Designing an Antibody Fv Against a FeoA-like Domain

The target is a FeoA-like domain-containing protein from Blastopirellula, of a family associated with ferrous iron transport. Its binding site spans several strands, adjoining loops and part of a helix.

Target sequence: MMPLDMLPIGQSAEIAEVLGDQNDVKRLAEMGLSAGVVVQVVQQGSPCIVRVAGSTLCFRECDHLQIFVQPVASVA

Starting Fv: VH: EVQLQQSGAELVRPGALVKLSCKASGFTITDSAIHWVKQRPEQGLELIGWINSALGVTIYDPKFQDKASITADTSSNTAYLQLSSLTSEDTAVYYCAREGELLNFYWGQGTTLTVSS VL: DIKMTQSPSSMSASLGESVTITCKASRDFESLVSWYQQKPWKSPKTLIYYTTKLADGVPSRFSGSGSGQDYSLTISSLESDDTATYYCLQNAYGEYTFGSGTKLELK

Heavy- and light-chain residues carry the prefixes H: and L:, target residues carry none, and numbering is sequential along each chain. All structures and binding outcomes are computed, not measured. Each round edits the baseline, the best design so far.

1. The opening round pairs H:W50R with H:G100L. H:Trp50 packs against Met31, and H:Gly100 grazes Arg51. If the binder takes on both edits, its engagement is expected to be impaired, so the baseline stands. No reliable pose emerges. Charge beside methionine or crowding near Arg51 could be responsible.

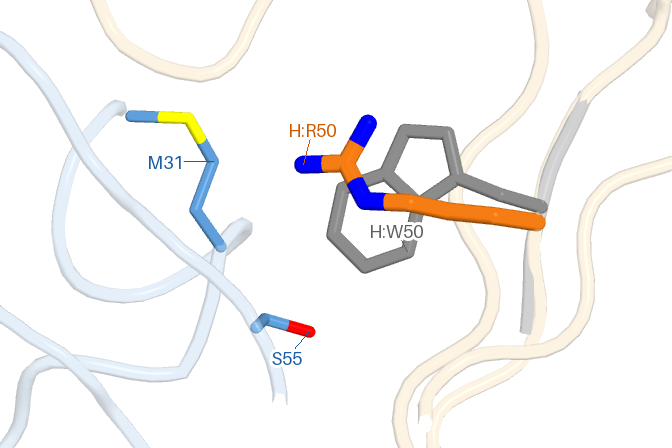
H:W50R near Met31 and Ser55, with the old side chain gray, the new one orange and target residues blue. These views use one predicted model apiece and draw its polar contacts as dashes; the text counts only contacts that most of the models share.

2. L:A92L enlarges an alanine that just reaches Cys58. The binder is predicted to bind more avidly, and the edit is kept. Leucine packs against Cys58 and Phe59, while the hydrogen bond to Arg60 shifts from L:Asp28 to L:Tyr93. The added nonpolar contact plausibly helps in this setting.

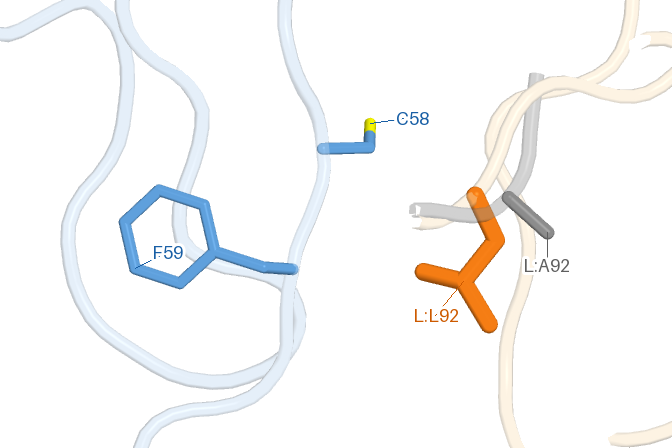
L:A92L near Cys58 and Phe59.

3. L:F29K accompanies L:N91L. L:Phe29 has no steady contact, and L:Asn91 hydrogen-bonds to the Thr56 backbone. Predicted binding is stronger than the baseline's, and both edits carry forward. L:Leu91 packs on Thr56 and Cys58, whereas L:Lys29 sits near the like-charged Arg60. The packing seems the likelier benefit, though this round cannot separate them.

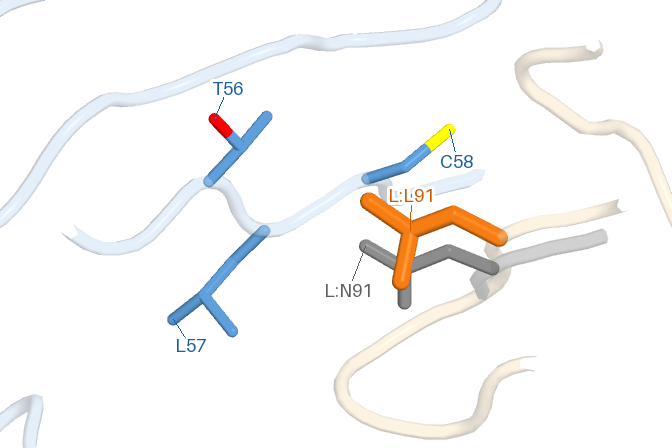
L:N91L near Thr56, Leu57 and Cys58.

4. Next come H:N52S and L:Y93S. H:Asn52 hydrogen-bonds to Ser55 and the backbone of Val52 and Ala53; L:Tyr93 packs on Met31 and Phe59 and pairs backbones with Cys58. Engagement is expected to be severely impaired, and both edits are dropped. H:Ser52 loses the hydrogen bonds, and L:Ser93 keeps only the backbone pairing. Either serine may be too short.

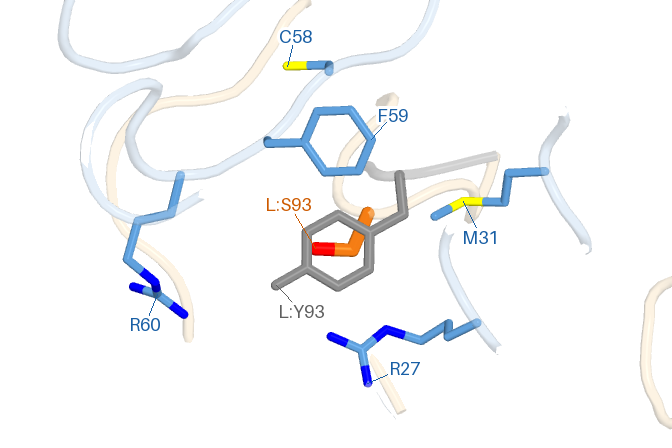
L:Y93S near Met31, Cys58 and Phe59.

5. H:A54V and H:L55E alter neighbors in CDR-H2. H:Ala54 brushes Ala53, while H:Leu55 rests on Val37, Val52 and Ala53. The binder is predicted to bind far less avidly, and the pair is discarded. The model finds no convincing pose. A carboxylate probably suits this nonpolar patch poorly, although the valine may contribute.

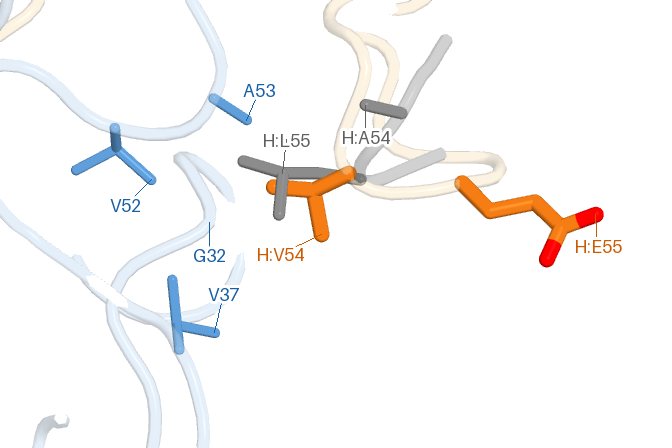
H:L55E and H:A54V near Val37, Val52 and Ala53.

6. This round combines H:L102I and L:E30Y. H:Leu102 contacts Val42, and L:Glu30 lies against Pro47 and Arg60. Computed binding is stronger, making this the new baseline. Isoleucine reaches both Val42 and Thr56, tyrosine covers Ser46, Pro47 and Arg60, and the H:Gly100 backbone gains a hydrogen bond to Arg51. Broader packing from either edit may outweigh losses elsewhere, including a hydrogen bond from H:Glu99 to the Thr56 backbone.

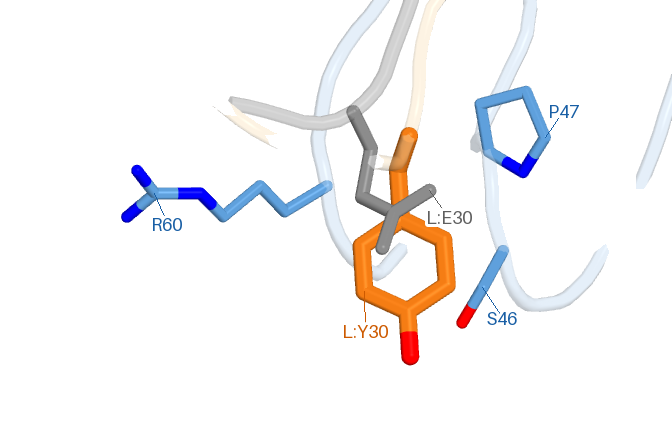
L:E30Y near Ser46, Pro47 and Arg60.

7. L:K29F restores phenylalanine in place of a lysine with no steady contact. Engagement is expected to be preserved, so the baseline keeps lysine. The ring only skims Arg60. This indifference points to L:Leu91 as the source of the gain in round 3.

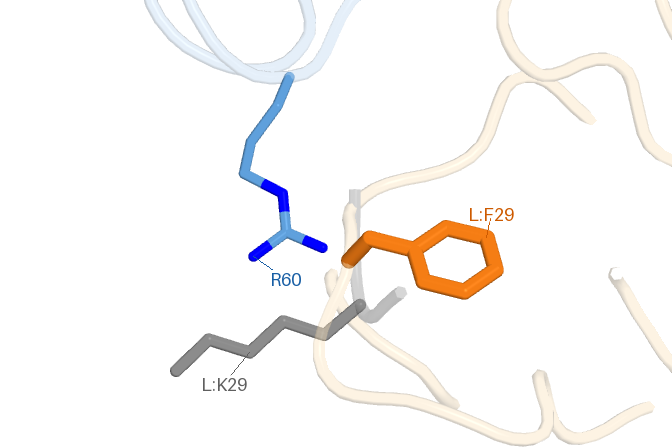
L:K29F near Arg60.

8. H:L55P is tried with L:Y50W. H:Leu55 covers Val37, Val52 and Ala53; L:Tyr50 packs on Val42 and Ile49 and hydrogen-bonds to Gln43. The binder is predicted to bind less avidly, and neither edit stays. Proline scarcely reaches the patch, and H:Asn52 loses its bond to Ala53. Tryptophan retains the packing but, lacking a hydroxyl, loses the Gln43 bond. Any of these losses could matter.

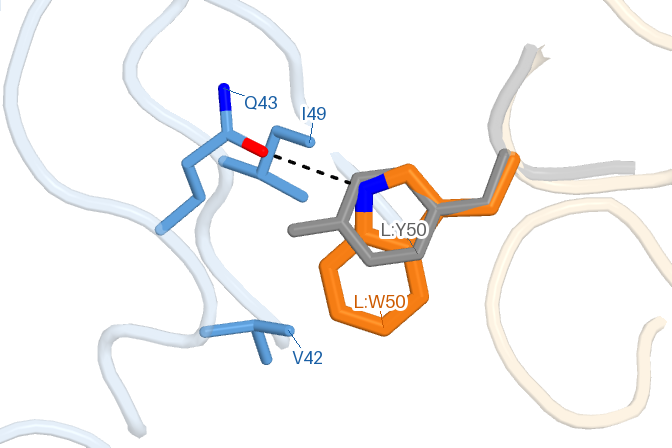
L:Y50W near Val42, Gln43 and Ile49.

9. L:L92F replaces the leucine resting on Cys58. Predicted binding is weaker than the baseline's, so leucine remains. Phenylalanine makes only glancing contact with Arg27, Cys58 and Arg60, suggesting that the rigid ring fits less well.

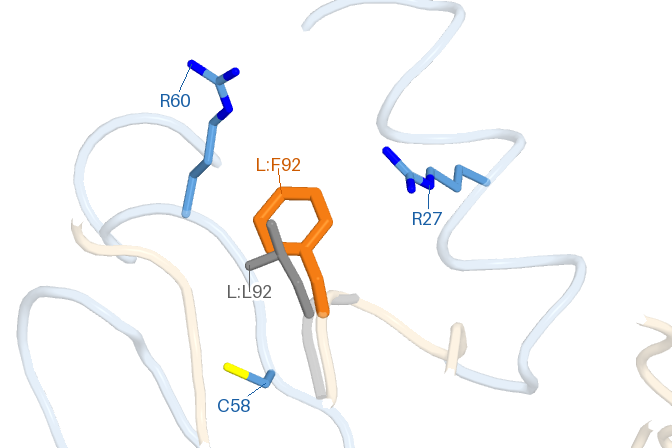
L:L92F near Arg27, Cys58 and Arg60.

10. H:I102G is paired with L:Y96M. H:Ile102 packs on Val42 and Thr56, and L:Tyr96 grazes Thr56. Engagement is expected to be greatly impaired, and the baseline holds. Glycine abandons Val42, methionine finds no steady partner, and the bond between L:Tyr50 and Gln43 disappears. A gap left by glycine is a plausible cause, but the loss of L:Tyr96 may also count.

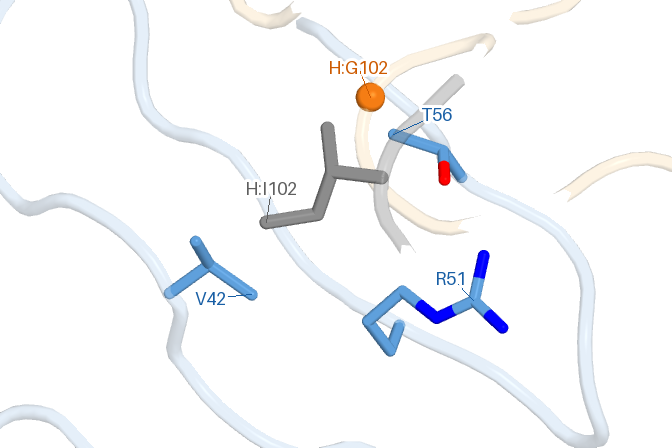
H:I102G near Val42, Arg51 and Thr56.

11. L:Y93M replaces the tyrosine that packs on Phe59 and pairs backbones with Cys58. The binder is predicted to bind much as before, and the edit is not adopted. Methionine keeps both interactions and adds packing on Arg27 and Met31. A sizable side chain apparently suffices without a ring.

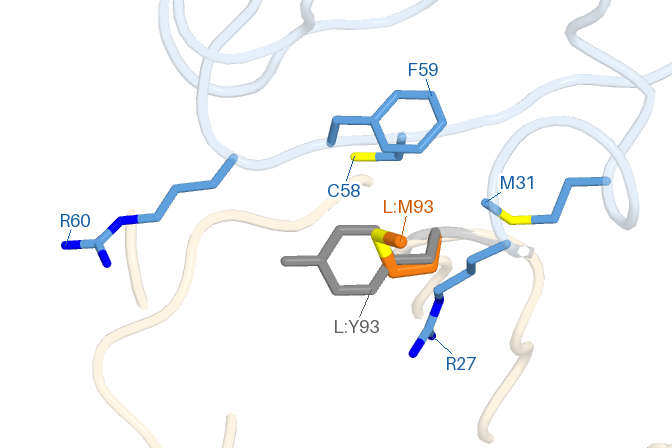
L:Y93M near Arg27, Met31, Cys58 and Phe59.

12. H:E99Y and L:L92W introduce two aromatics. H:Glu99 forms a salt bridge with Arg51 and a hydrogen bond with Thr56; L:Leu92 contacts Cys58. Modeled binding is far weaker, and both are set aside. Tyrosine still bonds to Thr56, and tryptophan packs on Cys58, Phe59 and Arg60, but Arg51 loses both the salt bridge and its bond to H:Gly100. Lost charge pairing, excess bulk or both may be at fault.

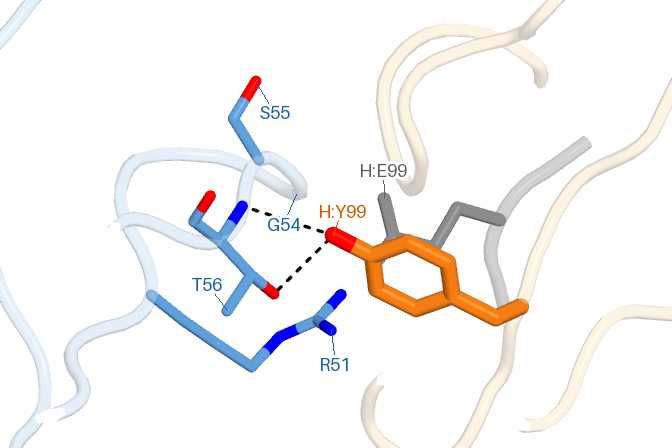
H:E99Y near Arg51, Ser55 and Thr56.

13. L:S31L changes a serine in marginal contact with Pro47 and Cys58. Engagement is expected to be preserved, and the baseline is unchanged. Leucine touches the same residues just as lightly, so its extra surface seems to go unused.

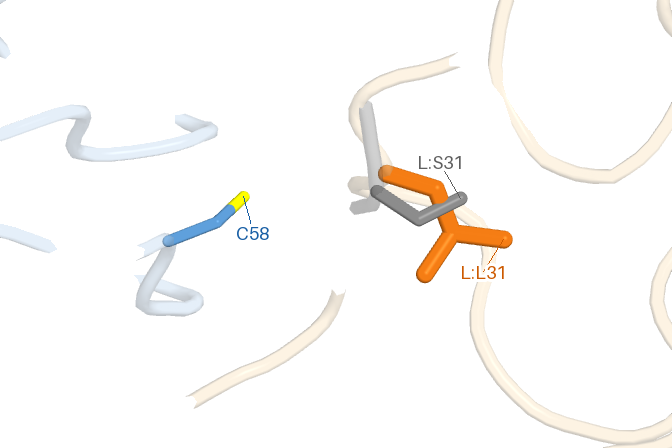
L:S31L near Cys58.

14. L:L92T comes with L:Y96L. L:Leu92 packs on Cys58, and L:Tyr96 brushes Thr56. The binder is predicted to bind less avidly, so neither is retained. Threonine only grazes Arg27 and Cys58, and L:Leu96 has no steady contact, although L:Glu95 gains a salt bridge with Arg27. Polarity at L:92 could be unwelcome, or L:Tyr96 may support the loops in ways its contacts do not reveal.

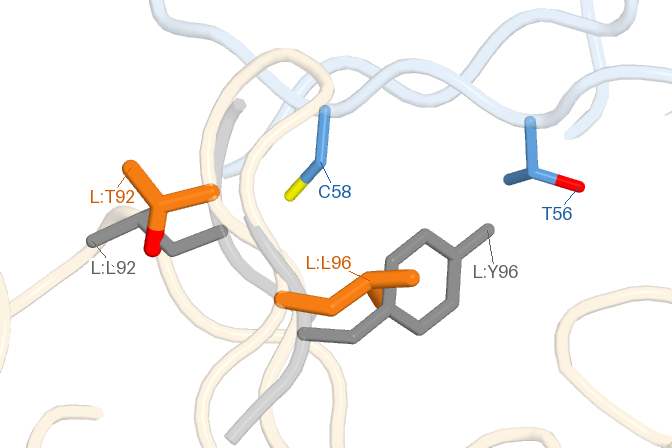
L:L92T and L:Y96L near Thr56 and Cys58.

15. H:I59V shortens an isoleucine that just reaches the target's Glu30. Predicted binding is on par with the baseline's, which stands. Valine makes the same faint contact, so the missing carbon probably does little.

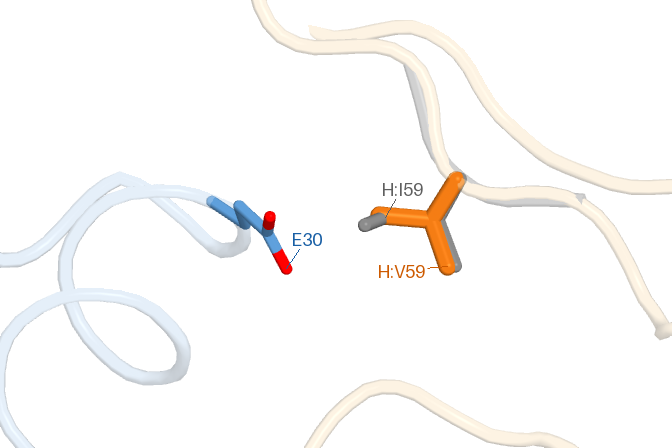
H:I59V near the target's Glu30.

16. H:D31S joins the reversion L:L92A. H:Asp31 skims Ala53 and Gly54, while L:Leu92 packs on Cys58. Engagement is expected to be preserved, and the baseline stays. Serine keeps the faint contacts, and alanine only grazes Cys58. The advantage of leucine in round 2 may have faded as the interface changed, unless the serine compensates.

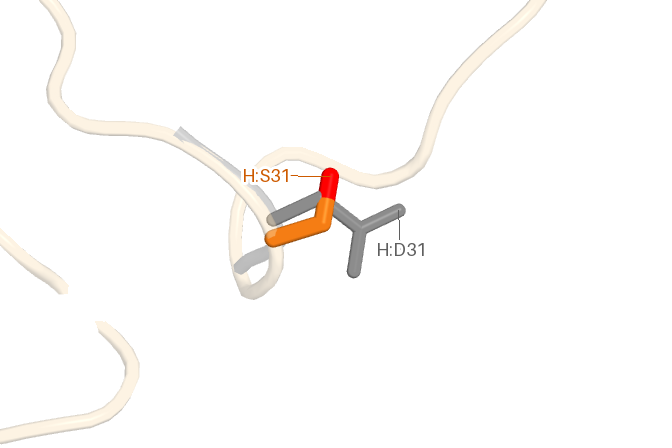
H:D31S, with no target residue close enough to be drawn.

17. L:L32I swaps a leucine packed on Ile49 for its isomer. The binder is predicted to bind much as before, and leucine is kept. Isoleucine also packs on Ile49, suggesting that either branching pattern serves.

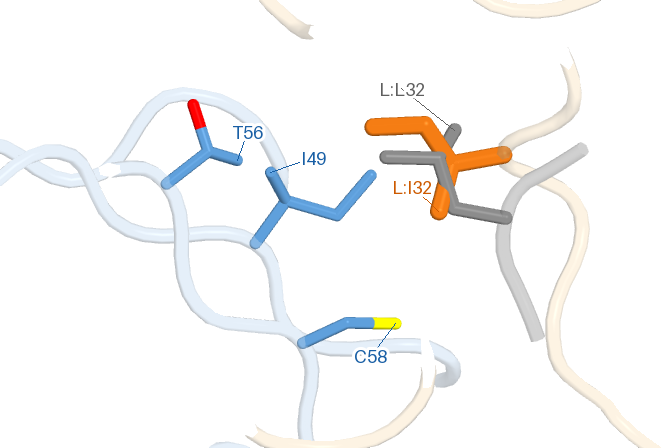
L:L32I near Ile49, Thr56 and Cys58.

The best design is the baseline from round 6, carrying H:L102I, L:F29K, L:E30Y, L:N91L and L:A92L. It is predicted to bind far better than the starting Fv, with moderate confidence in the modeled interface.

Final Fv: VH: EVQLQQSGAELVRPGALVKLSCKASGFTITDSAIHWVKQRPEQGLELIGWINSALGVTIYDPKFQDKASITADTSSNTAYLQLSSLTSEDTAVYYCAREGEILNFYWGQGTTLTVSS VL: DIKMTQSPSSMSASLGESVTITCKASRDKYSLVSWYQQKPWKSPKTLIYYTTKLADGVPSRFSGSGSGQDYSLTISSLESDDTATYYCLQLLYGEYTFGSGTKLELK

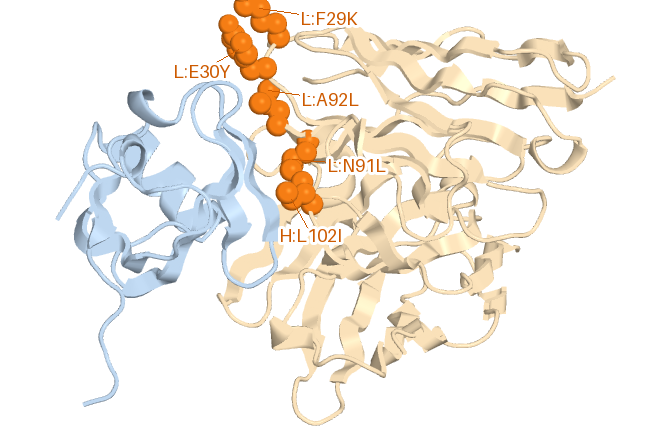
The final complex, with the target pale blue, the binder pale orange and side chains that differ from the start as orange spheres.

The predictions favor nonpolar packing around a polar core. Aliphatic side chains suit L:91 against Thr56, Leu57 and Cys58, H:102 against Val42 and Thr56, H:55 against Val37, Val52 and Ala53, and L:32 against Ile49. Aromatics serve at H:50 beside Ser55 and Leu57, at L:30 over Pro47 and Arg60, and at L:50, where tyrosine also bonds to Gln43. Tyrosine or methionine at L:93 covers Phe59, and leucine, or perhaps alanine, fits L:92. The core favors H:Asn52 for its hydrogen bonds, and H:Glu99 with H:Gly100 for engaging Arg51.

The predictions disfavor an aromatic at L:92. Paired edits also caution, less conclusively, against charge at H:50 or H:55, proline at H:55, bulk at H:99 or H:100, shortening H:52, H:102 or L:93, and replacing L:Tyr50 or L:Tyr96. The peripheral positions L:29, L:31 and H:59 tolerate the edits tried but show no predicted gain.